The target was the ribosomal silencing factor RsfS from an unclassified Geomicrobium.

Target sequence: MNDQPLVKLAVQAADSKNAQNIKVLHMNGISVVADYFMITHGSSVKQVHAIASEVKEQAEKNGYETKRMEGYREGRWVLIDLGDVVAHVFHEDDRLYYNLEKLWGEADQIEVGRMLA

Starting nanobody binder, numbered sequentially along the chain: QVQLQESGGGLVQAGGSLRLSCAASGRTISDYFIGWFRQAPGKEREFVAAIIGNRDNTNYADSVKGRFTISRDNAKNTVYLQMNSLKPEDTAVYYCAASDYGFFPPAMDYWGQGTQVTVSS

This is the structural model for those sequences.
Amino acid sequence: MNDQPLVKLAVQAADSKNAQNIKVLHMNGISVVADYFMITHGSSVKQVHAIASEVKEQAEKNGYETKRMEGYREGRWVLIDLGDVVAHVFHEDDRLYYNLEKLWGEADQIEVGRMLA
Amino acid sequence: QVQLQESGGGLVQAGGSLRLSCAASGRTISDYFIGWFRQAPGKEREFVAAIIGNRDNTNYADSVKGRFTISRDNAKNTVYLQMNSLKPEDTAVYYCAASDYGFFPPAMDYWGQGTQVTVSS
């Protein structure tokens, strides 16, 4: 179950910056570009920057290429394409506005608790 | 790789309805997150509605909930936006867009040319 090292890395990196409500979605049968989306938020632009930077830095330190990063400067919705994992780091206000995870059912979600142990 | 073309725009009186179509070619809509965005003169582009191209999961901006409905017909490779109870504030150029990544505008790599919707009072 939690034998996806990039997913675990991204979740742990986000958690180390106190990212809130970390969700991991299995994109099997939905996306052609990634196996997983990680969705999380911070409560301020500064926290969003910290979360996004840490996710990117830890992935790169472990040999994963950042294929694309968008939205970092504004800190409202940061997209980080790490290949098999795409991270969506929101400011909490924008997470509520777009309600992106509403597009996925609970059955697509992966238990993240063990990744933090 | 996917090309998008909107149609169905026009002039309509307040309270009226329009149905926009977004016809895709080159690739199937089932590969993408597809959405509608709009831009009024002098304003930033804003999200309107979204659908997952291979599921029926949808989402809407608060300003259009209950009035607009997004749908798909994968056999026709087309996404629709049914707009009811139109208001002058809905006047804008409406764009269909597609992404591999969701409905984040900087990552919407594929855009139609837009169709004008004008709602008169």

All structures and binding effects described here were predicted by computation, not measured in a laboratory.

Round 1 gave the binder threonine in place of Asn59 (CDR2) and glutamine in place of Phe104 (CDR3). Asn59 had hydrogen-bonded to the backbone of target Tyr98, and Phe104 had rested on target Glu70, Trp77 and Leu79. So modified, the binder was predicted to bind about as before, and the starting design remained the template. Thr59 traded the bond for contact with target Asn99, while Gln104 kept only Trp77, suggesting that neither original side chain was essential.

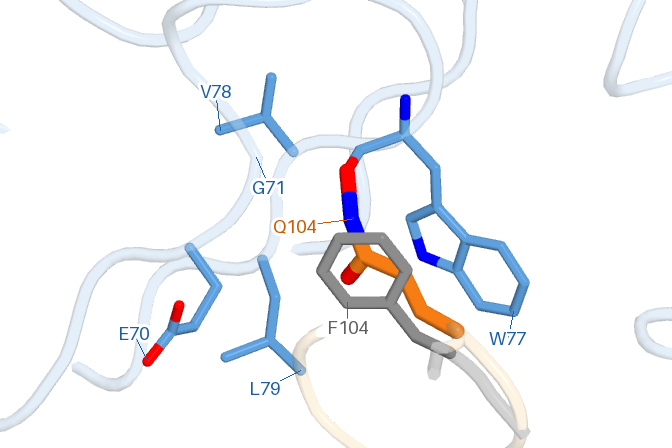
Glutamine (orange) in place of binder Phe104 (gray), with target residues, including Glu70, Trp77 and Leu79, in blue. Dashes in these pictures mark polar contacts in a single prediction; the text goes by what most predictions agree on, which may be fewer bonds.

Round 2 put glycine in place of Asn57 (CDR2), which had bonded to the backbone of target Leu103, and tyrosine in place of Phe103 (CDR3), which had only grazed the target. This variant bound better in the model and became the template. Gly57 made little contact, but Tyr103 lay against target Tyr98, Leu100 and Leu103 and hydrogen-bonded to the backbone of Tyr98, Asn99 and Leu100. The added hydroxyl plausibly anchored the ring, although the swaps were not separated.

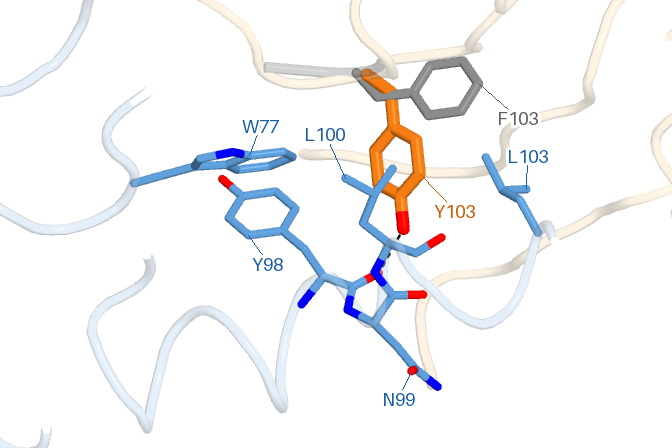
Tyrosine in place of binder Phe103, with target Tyr98, Asn99, Leu100 and Leu103.

Round 3 introduced valine in place of both Pro105 and Pro106, CDR3 residues that had brushed target Tyr98 and Arg68, respectively. Predicted affinity sank far below that of the template, which was kept. Neither valine made substantial contact. So little had been lost directly that the prolines may have mattered for loop shape.

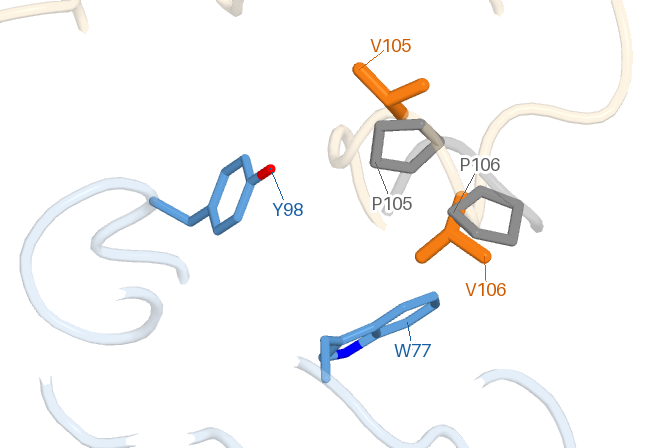
Valine in place of binder Pro105 and Pro106, with target Trp77 and Tyr98.

Round 4 tried valine in place of Asp31 (CDR1) and isoleucine in place of Tyr101 (CDR3). Asp31 had touched target Val32. Tyr101 had covered target Val33, Arg68, Leu79 and Val86, bonding to Asp81 and, through its backbone, to His88. The pair was predicted to weaken binding greatly and was dropped. No reliable complex emerged, so the cause was uncertain, though β-branched isoleucine may have fitted the tyrosine's site poorly.

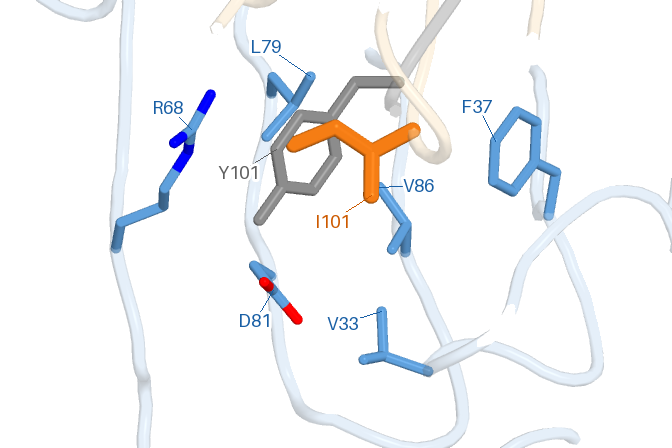
Isoleucine in place of binder Tyr101, with target Val33, Leu79, Asp81 and Val86.

Round 5 examined arginine in place of Tyr101 and alanine in place of Tyr103, whose rings had occupied the target's Leu79 and Leu100 patches, respectively. Computed binding was greatly diminished, and the template stood. The binder could not be placed with confidence. Removing both rings probably sacrificed much nonpolar packing.

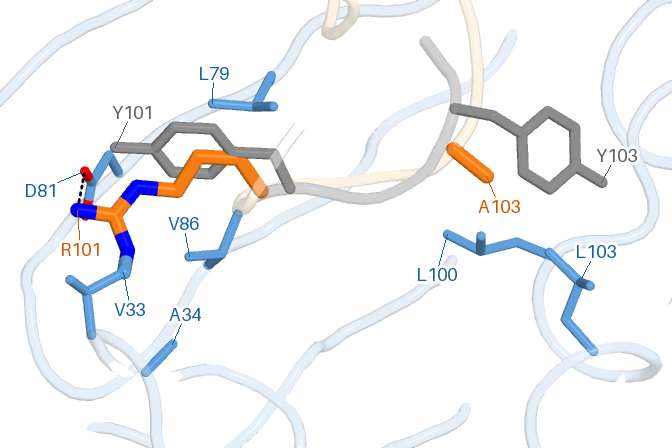
Arginine in place of binder Tyr101 and alanine in place of Tyr103, with target Leu79, Asp81 and Leu100.

Round 6 placed leucine in place of Phe33 (CDR1), which had contacted target Met27, Phe37, Leu103 and Trp104, and phenylalanine in place of the backbone-bonding Tyr103. The swaps left a much weaker predicted binder, which was discarded. Its position on the target was again uncertain. Since the starting design had docked with Phe103, the missing hydroxyl seemed an incomplete explanation, and the smaller Leu33 was also suspect.

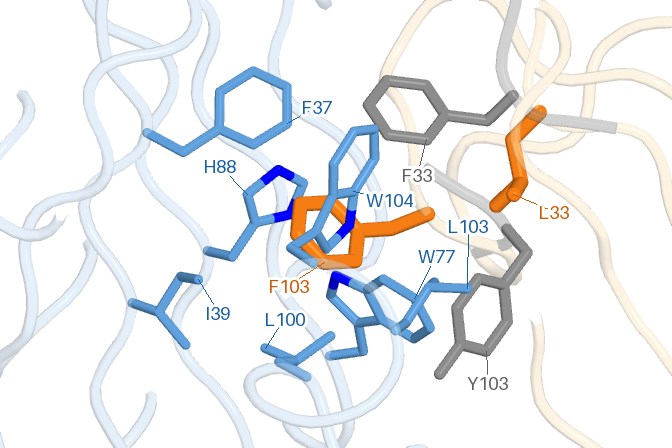
Leucine in place of binder Phe33 and phenylalanine in place of Tyr103, with target Phe37, Leu100 and Trp104.

Round 7 put tryptophan in place of both Arg55 (CDR2) and Tyr101. Arg55 had touched target Ile30 and bonded to the Asn28 backbone, while Tyr101 had bonded to target Asp81 and His88. The binder was now expected to bind far less readily, so neither swap was kept. Trp55 still met Ile30, and Trp101 met target Arg68, Leu79 and Val86, but the hydrogen bonds had gone. Extra bulk apparently did not compensate.

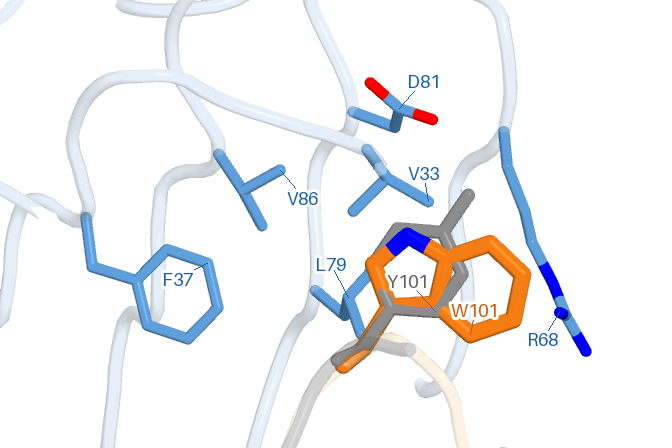
Tryptophan in place of binder Tyr101, with target Arg68, Leu79, Asp81 and Val86.

Round 8 tested phenylalanine in place of Ala50 (CDR2) and glutamine in place of Pro106, which had lightly touched target Leu103 and Arg68, respectively. The variant bound far worse in the model and was set aside. Phe50 pressed on target Leu103, while binder Phe33 lost that contact and Gln106 only skimmed the surface. Crowding, a looser CDR3 or both may have been responsible.

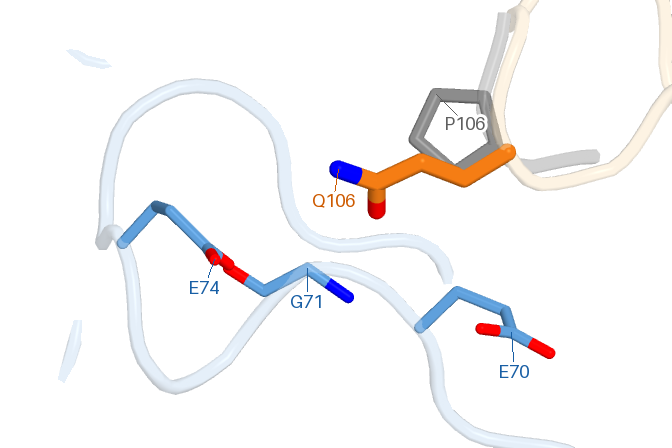
Glutamine in place of binder Pro106, with target Glu70, Gly71 and Glu74.

Round 9 brought isoleucine in place of both Asp100 (CDR3), which had touched target Val33, and Phe104, which had lain across target Glu70, Trp77 and Leu79. Predicted affinity rose above the template's, and both swaps were carried forward. Ile100 reached target Val32 as well as Val33, Ile104 retained Trp77 and Leu79, and binder Pro105 settled on Trp77. A hydrocarbon probably suited the valines better than a carboxylate, though either swap could have contributed.

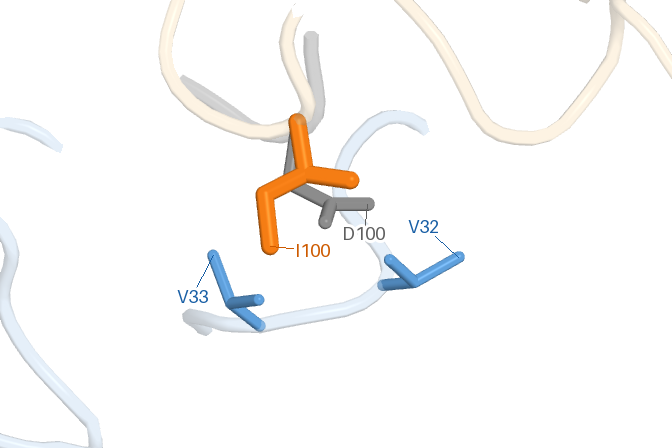
Isoleucine in place of binder Asp100, with target Val32 and Val33.

Round 10 combined leucine in place of Tyr101, the partner of target Asp81 and its nonpolar neighbors, with serine in place of Ile104, which had touched target Trp77 and Leu79. The computation indicated weaker binding, and the template was retained. Leu101 kept only target Arg68 and the His88 bond, and Ser104 only Trp77. In this setting, the smaller side chains seemingly left Leu79 uncovered.

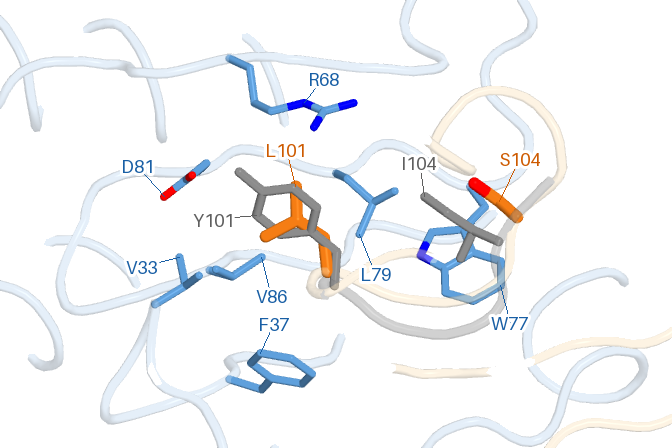
Leucine in place of binder Tyr101 and serine in place of Ile104, with target Arg68, Trp77 and Leu79.

Round 11 examined threonine in place of Gly57, serine in place of Ile100 and valine in place of Ile104. The old residues had grazed target Leu103, covered Val32 and Val33, and met Trp77 and Leu79, respectively. Modelled binding was diminished, and the swaps were dropped. Thr57 leaned on target Leu103 and Val104 met Trp77, Phe90 and Tyr98, but Ser100 lost Val32. That lost nonpolar contact may have outweighed the gains.

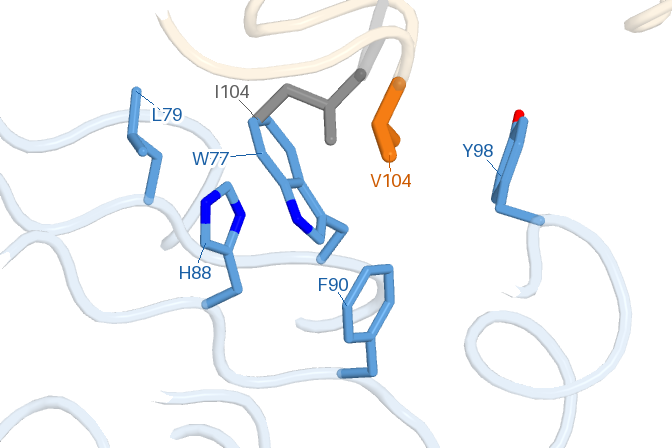
Valine in place of binder Ile104, with target Trp77, Leu79, Phe90 and Tyr98.

Round 12 paired leucine in place of Tyr101, still spanning target Val33 to Asp81, with alanine in place of Pro106, which had skimmed target Arg68, Glu70 and Gly71. The result was a much weaker predicted binder, and the template was unchanged. Leu101 touched target Arg68 and Leu79 but not Val33, Asp81 or Val86. Ala106 remained peripheral, so any cost there probably came from losing proline's rigidity.

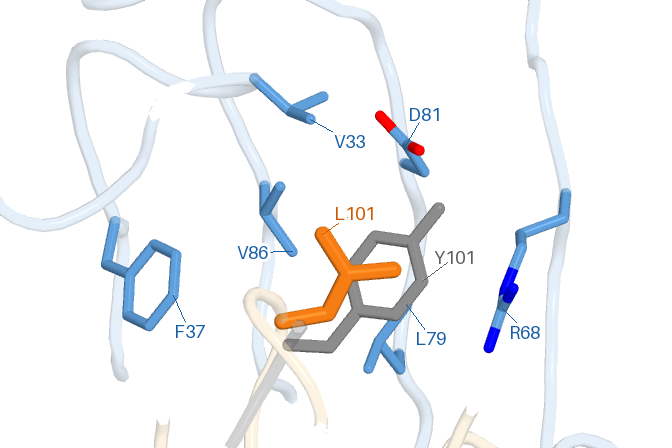
Leucine in place of binder Tyr101, with target Val33, Arg68, Leu79 and Asp81.

Round 13 used threonine in place of Ile52 (CDR2), leucine in place of Ile104 and glycine in place of Pro106. Ile52 had contacted target Ile30 and Leu103, Ile104 had contacted Trp77 and Leu79, and Pro106 had hardly engaged. The binder was predicted to bind less readily and was not adopted. Thr52 lost Ile30 and Leu104 lost Leu79, so thinner packing and a more flexible loop were both plausible causes.

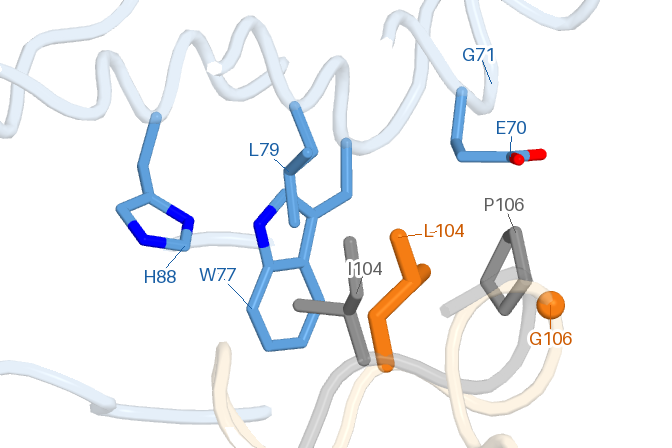
Leucine in place of binder Ile104 and glycine in place of Pro106, with target Glu70, Trp77 and Leu79.

Round 14 tried leucine in place of Phe33, valine in place of Tyr103 and methionine in place of Ile104. Phe33 had touched target Ile30, Phe37, Leu103 and Trp104, Tyr103 had bonded to the target backbone at Tyr98 to Leu100, and Ile104 had met target Trp77 and Leu79. The variant bound far worse in the model and was discarded. Leu33 lost Ile30 and Phe37, Met104 lost Leu79, and Val103 scarcely reached the target. The short side chains at 33 and 103 probably could not replace the rings.

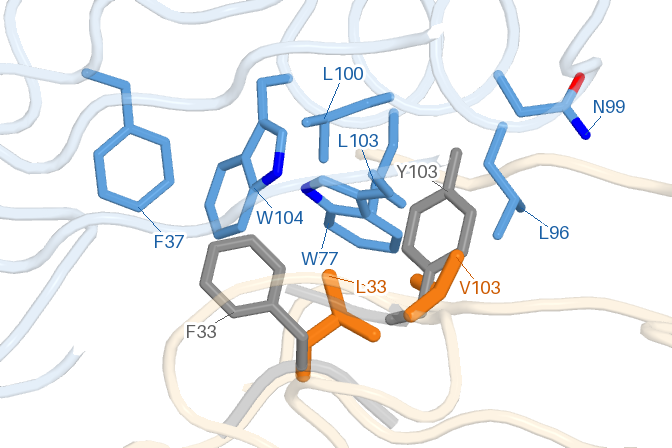
Leucine in place of binder Phe33 and valine in place of Tyr103, with target Phe37, Leu100 and Trp104.

Round 15 put tyrosine in place of Phe33, leucine in place of Tyr101 and serine in place of Ile104. The old residues had occupied the target's Phe37 and Trp104 surface, its Leu79 and Asp81 patch, and Trp77, respectively. Predicted affinity rose above the template's, and all three swaps were kept. Tyr33 hydrogen-bonded to target Trp104 and reached Leu100, Leu101 covered target Arg68, Leu79, Asp81 and Val86, and Ser104 touched Trp77 and Tyr98. Only Tyr33 distinguished this variant from that of round 10, so it accounted for the reversal, perhaps by seating the binder better through its new bond.

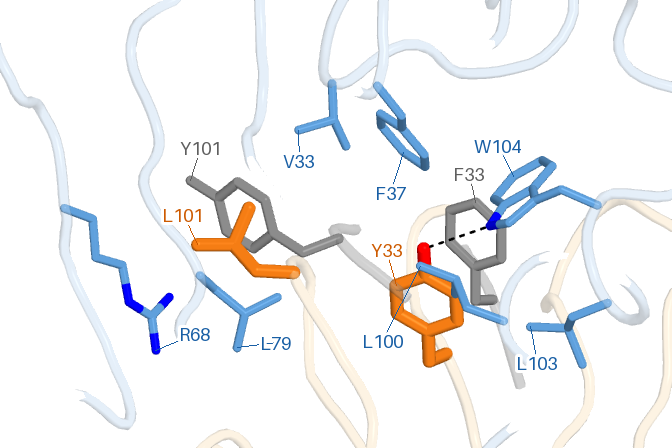
Tyrosine in place of binder Phe33 and leucine in place of Tyr101, with target Leu79, Leu100 and Trp104.

Round 16 introduced leucine in place of both Gly102 and Tyr103, and proline in place of Ser104. Gly102 had brushed target Trp77 and Leu79, Tyr103 had bonded to the backbone of target Tyr98 and Leu100, and Ser104 had touched Trp77 and Tyr98. The swaps were predicted to weaken binding greatly and were dropped. The binder shifted, with its Leu102 on target Trp77 and Leu100, its Leu103 on Leu79, and Pro104 on Trp77 and Leu79. Nonpolar contact apparently could not replace the tyrosine's anchoring bonds.

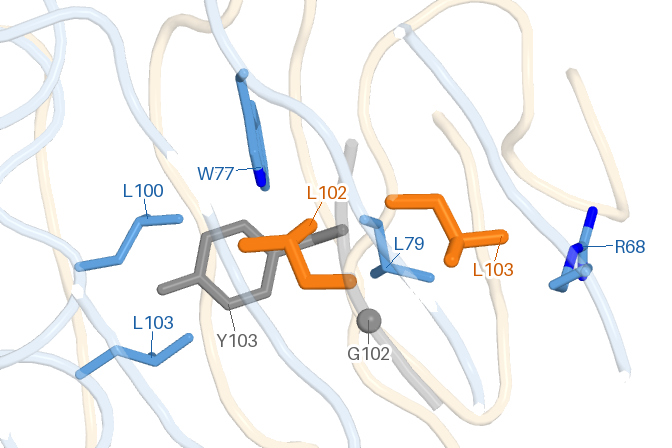
Leucine in place of binder Gly102 and Tyr103, with the old binder overlaid on the new pose beside target Trp77, Leu79 and Leu100.

Round 17 examined serine in place of Asn59, bonded to the backbone of target Tyr98, and histidine in place of Leu101, seated on target Arg68, Leu79, Asp81 and Val86. Computed binding was greatly diminished, and the template stood. No dependable binding mode was found. Polar histidine may have suited the patch poorly, but the swaps could not be separated.

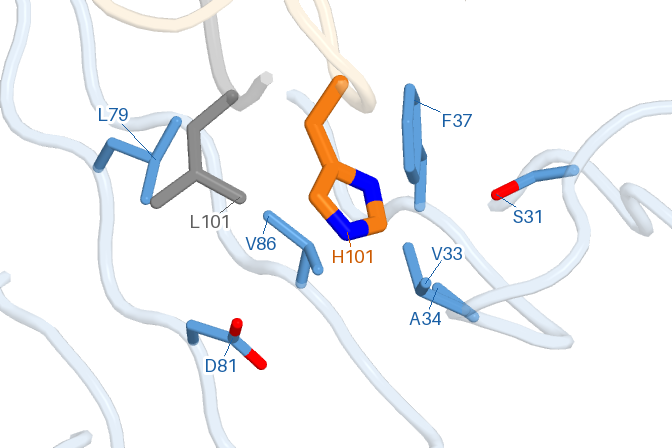
Histidine in place of binder Leu101, with target Leu79, Asp81 and Val86.

Round 18 restored asparagine in place of Gly57, which had grazed target Leu103, and tyrosine in place of Leu101, on the target's Leu79 patch. This left an about equally good predicted binder, and the template was kept. Asn57 bonded to target Glu106 and the Leu103 backbone, while Tyr101 regained target Val33 and the Asp81 bond. The added bonds brought no clear gain, suggesting that leucine's packing sufficed alongside binder Tyr33.

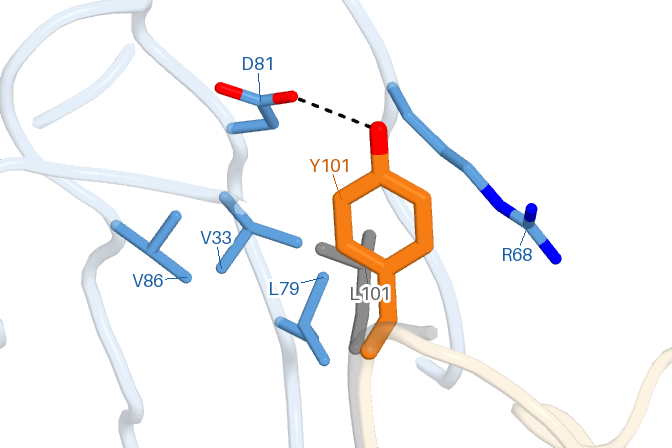
Tyrosine in place of binder Leu101, with target Val33, Arg68, Leu79 and Asp81.

Round 19 tested asparagine in place of Leu101, which had touched target Arg68, Leu79, Asp81 and Val86, and lysine in place of Pro106, which had touched target Glu74. The binder was expected to bind far less readily, and neither swap was kept. Lys106 formed a salt bridge with Glu74, but Asn101 retained only Leu79. The charge pair probably could not offset the lost packing and loop rigidity.

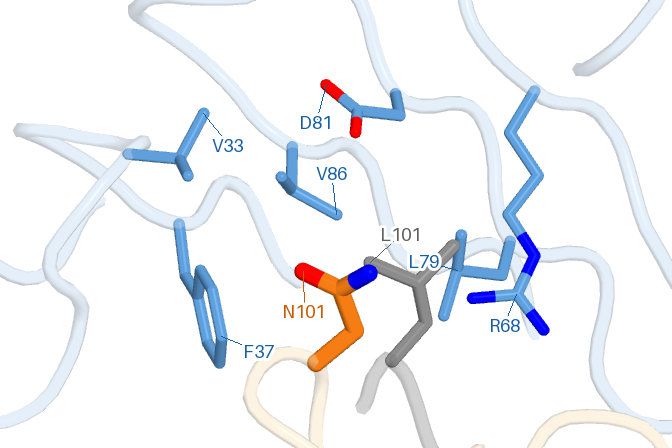
Asparagine in place of binder Leu101, with target Arg68, Leu79, Asp81 and Val86.

The best design was that of round 15, carrying Tyr33, Gly57, Ile100, Leu101, Tyr103 and Ser104. It had a confidently modelled interface and was predicted to bind far better than the start.

Final sequence: QVQLQESGGGLVQAGGSLRLSCAASGRTISDYYIGWFRQAPGKEREFVAAIIGNRDGTNYADSVKGRFTISRDNAKNTVYLQMNSLKPEDTAVYYCAASILGYSPPAMDYWGQGTQVTVSS

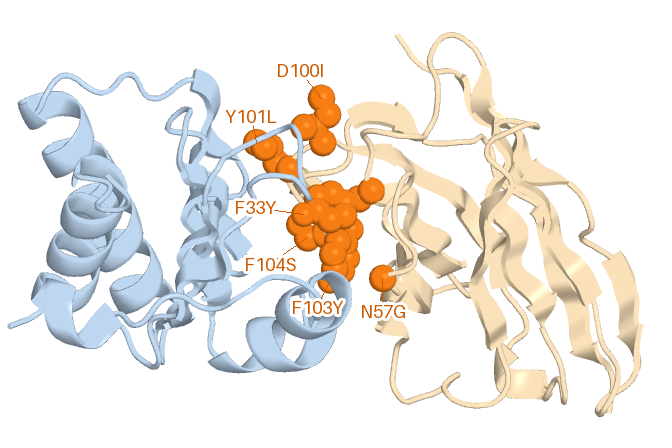
The final complex, with the target pale blue, the binder pale orange and side chains differing from the start as orange spheres.

Overall, the predictions favored tyrosine at binder positions 33 and 103, each combining ring packing with hydrogen bonding, the first to target Trp104 and the second to the backbone around Tyr98 and Leu100. They favored a nonpolar residue at 100, beside target Val33, and tyrosine at 101 over target Leu79, or leucine there when accompanied by Tyr33. Positions 57 and 104 appeared more tolerant. Binder Phe47, Ile52, Arg55, Asn59 and Asp109 supplied the surrounding contacts. The predictions disfavored aliphatic residues at 33 or 103, isoleucine, tryptophan, histidine, asparagine or arginine at 101, and any tested replacement of Pro106, although these inferences all rested on swaps made in combination.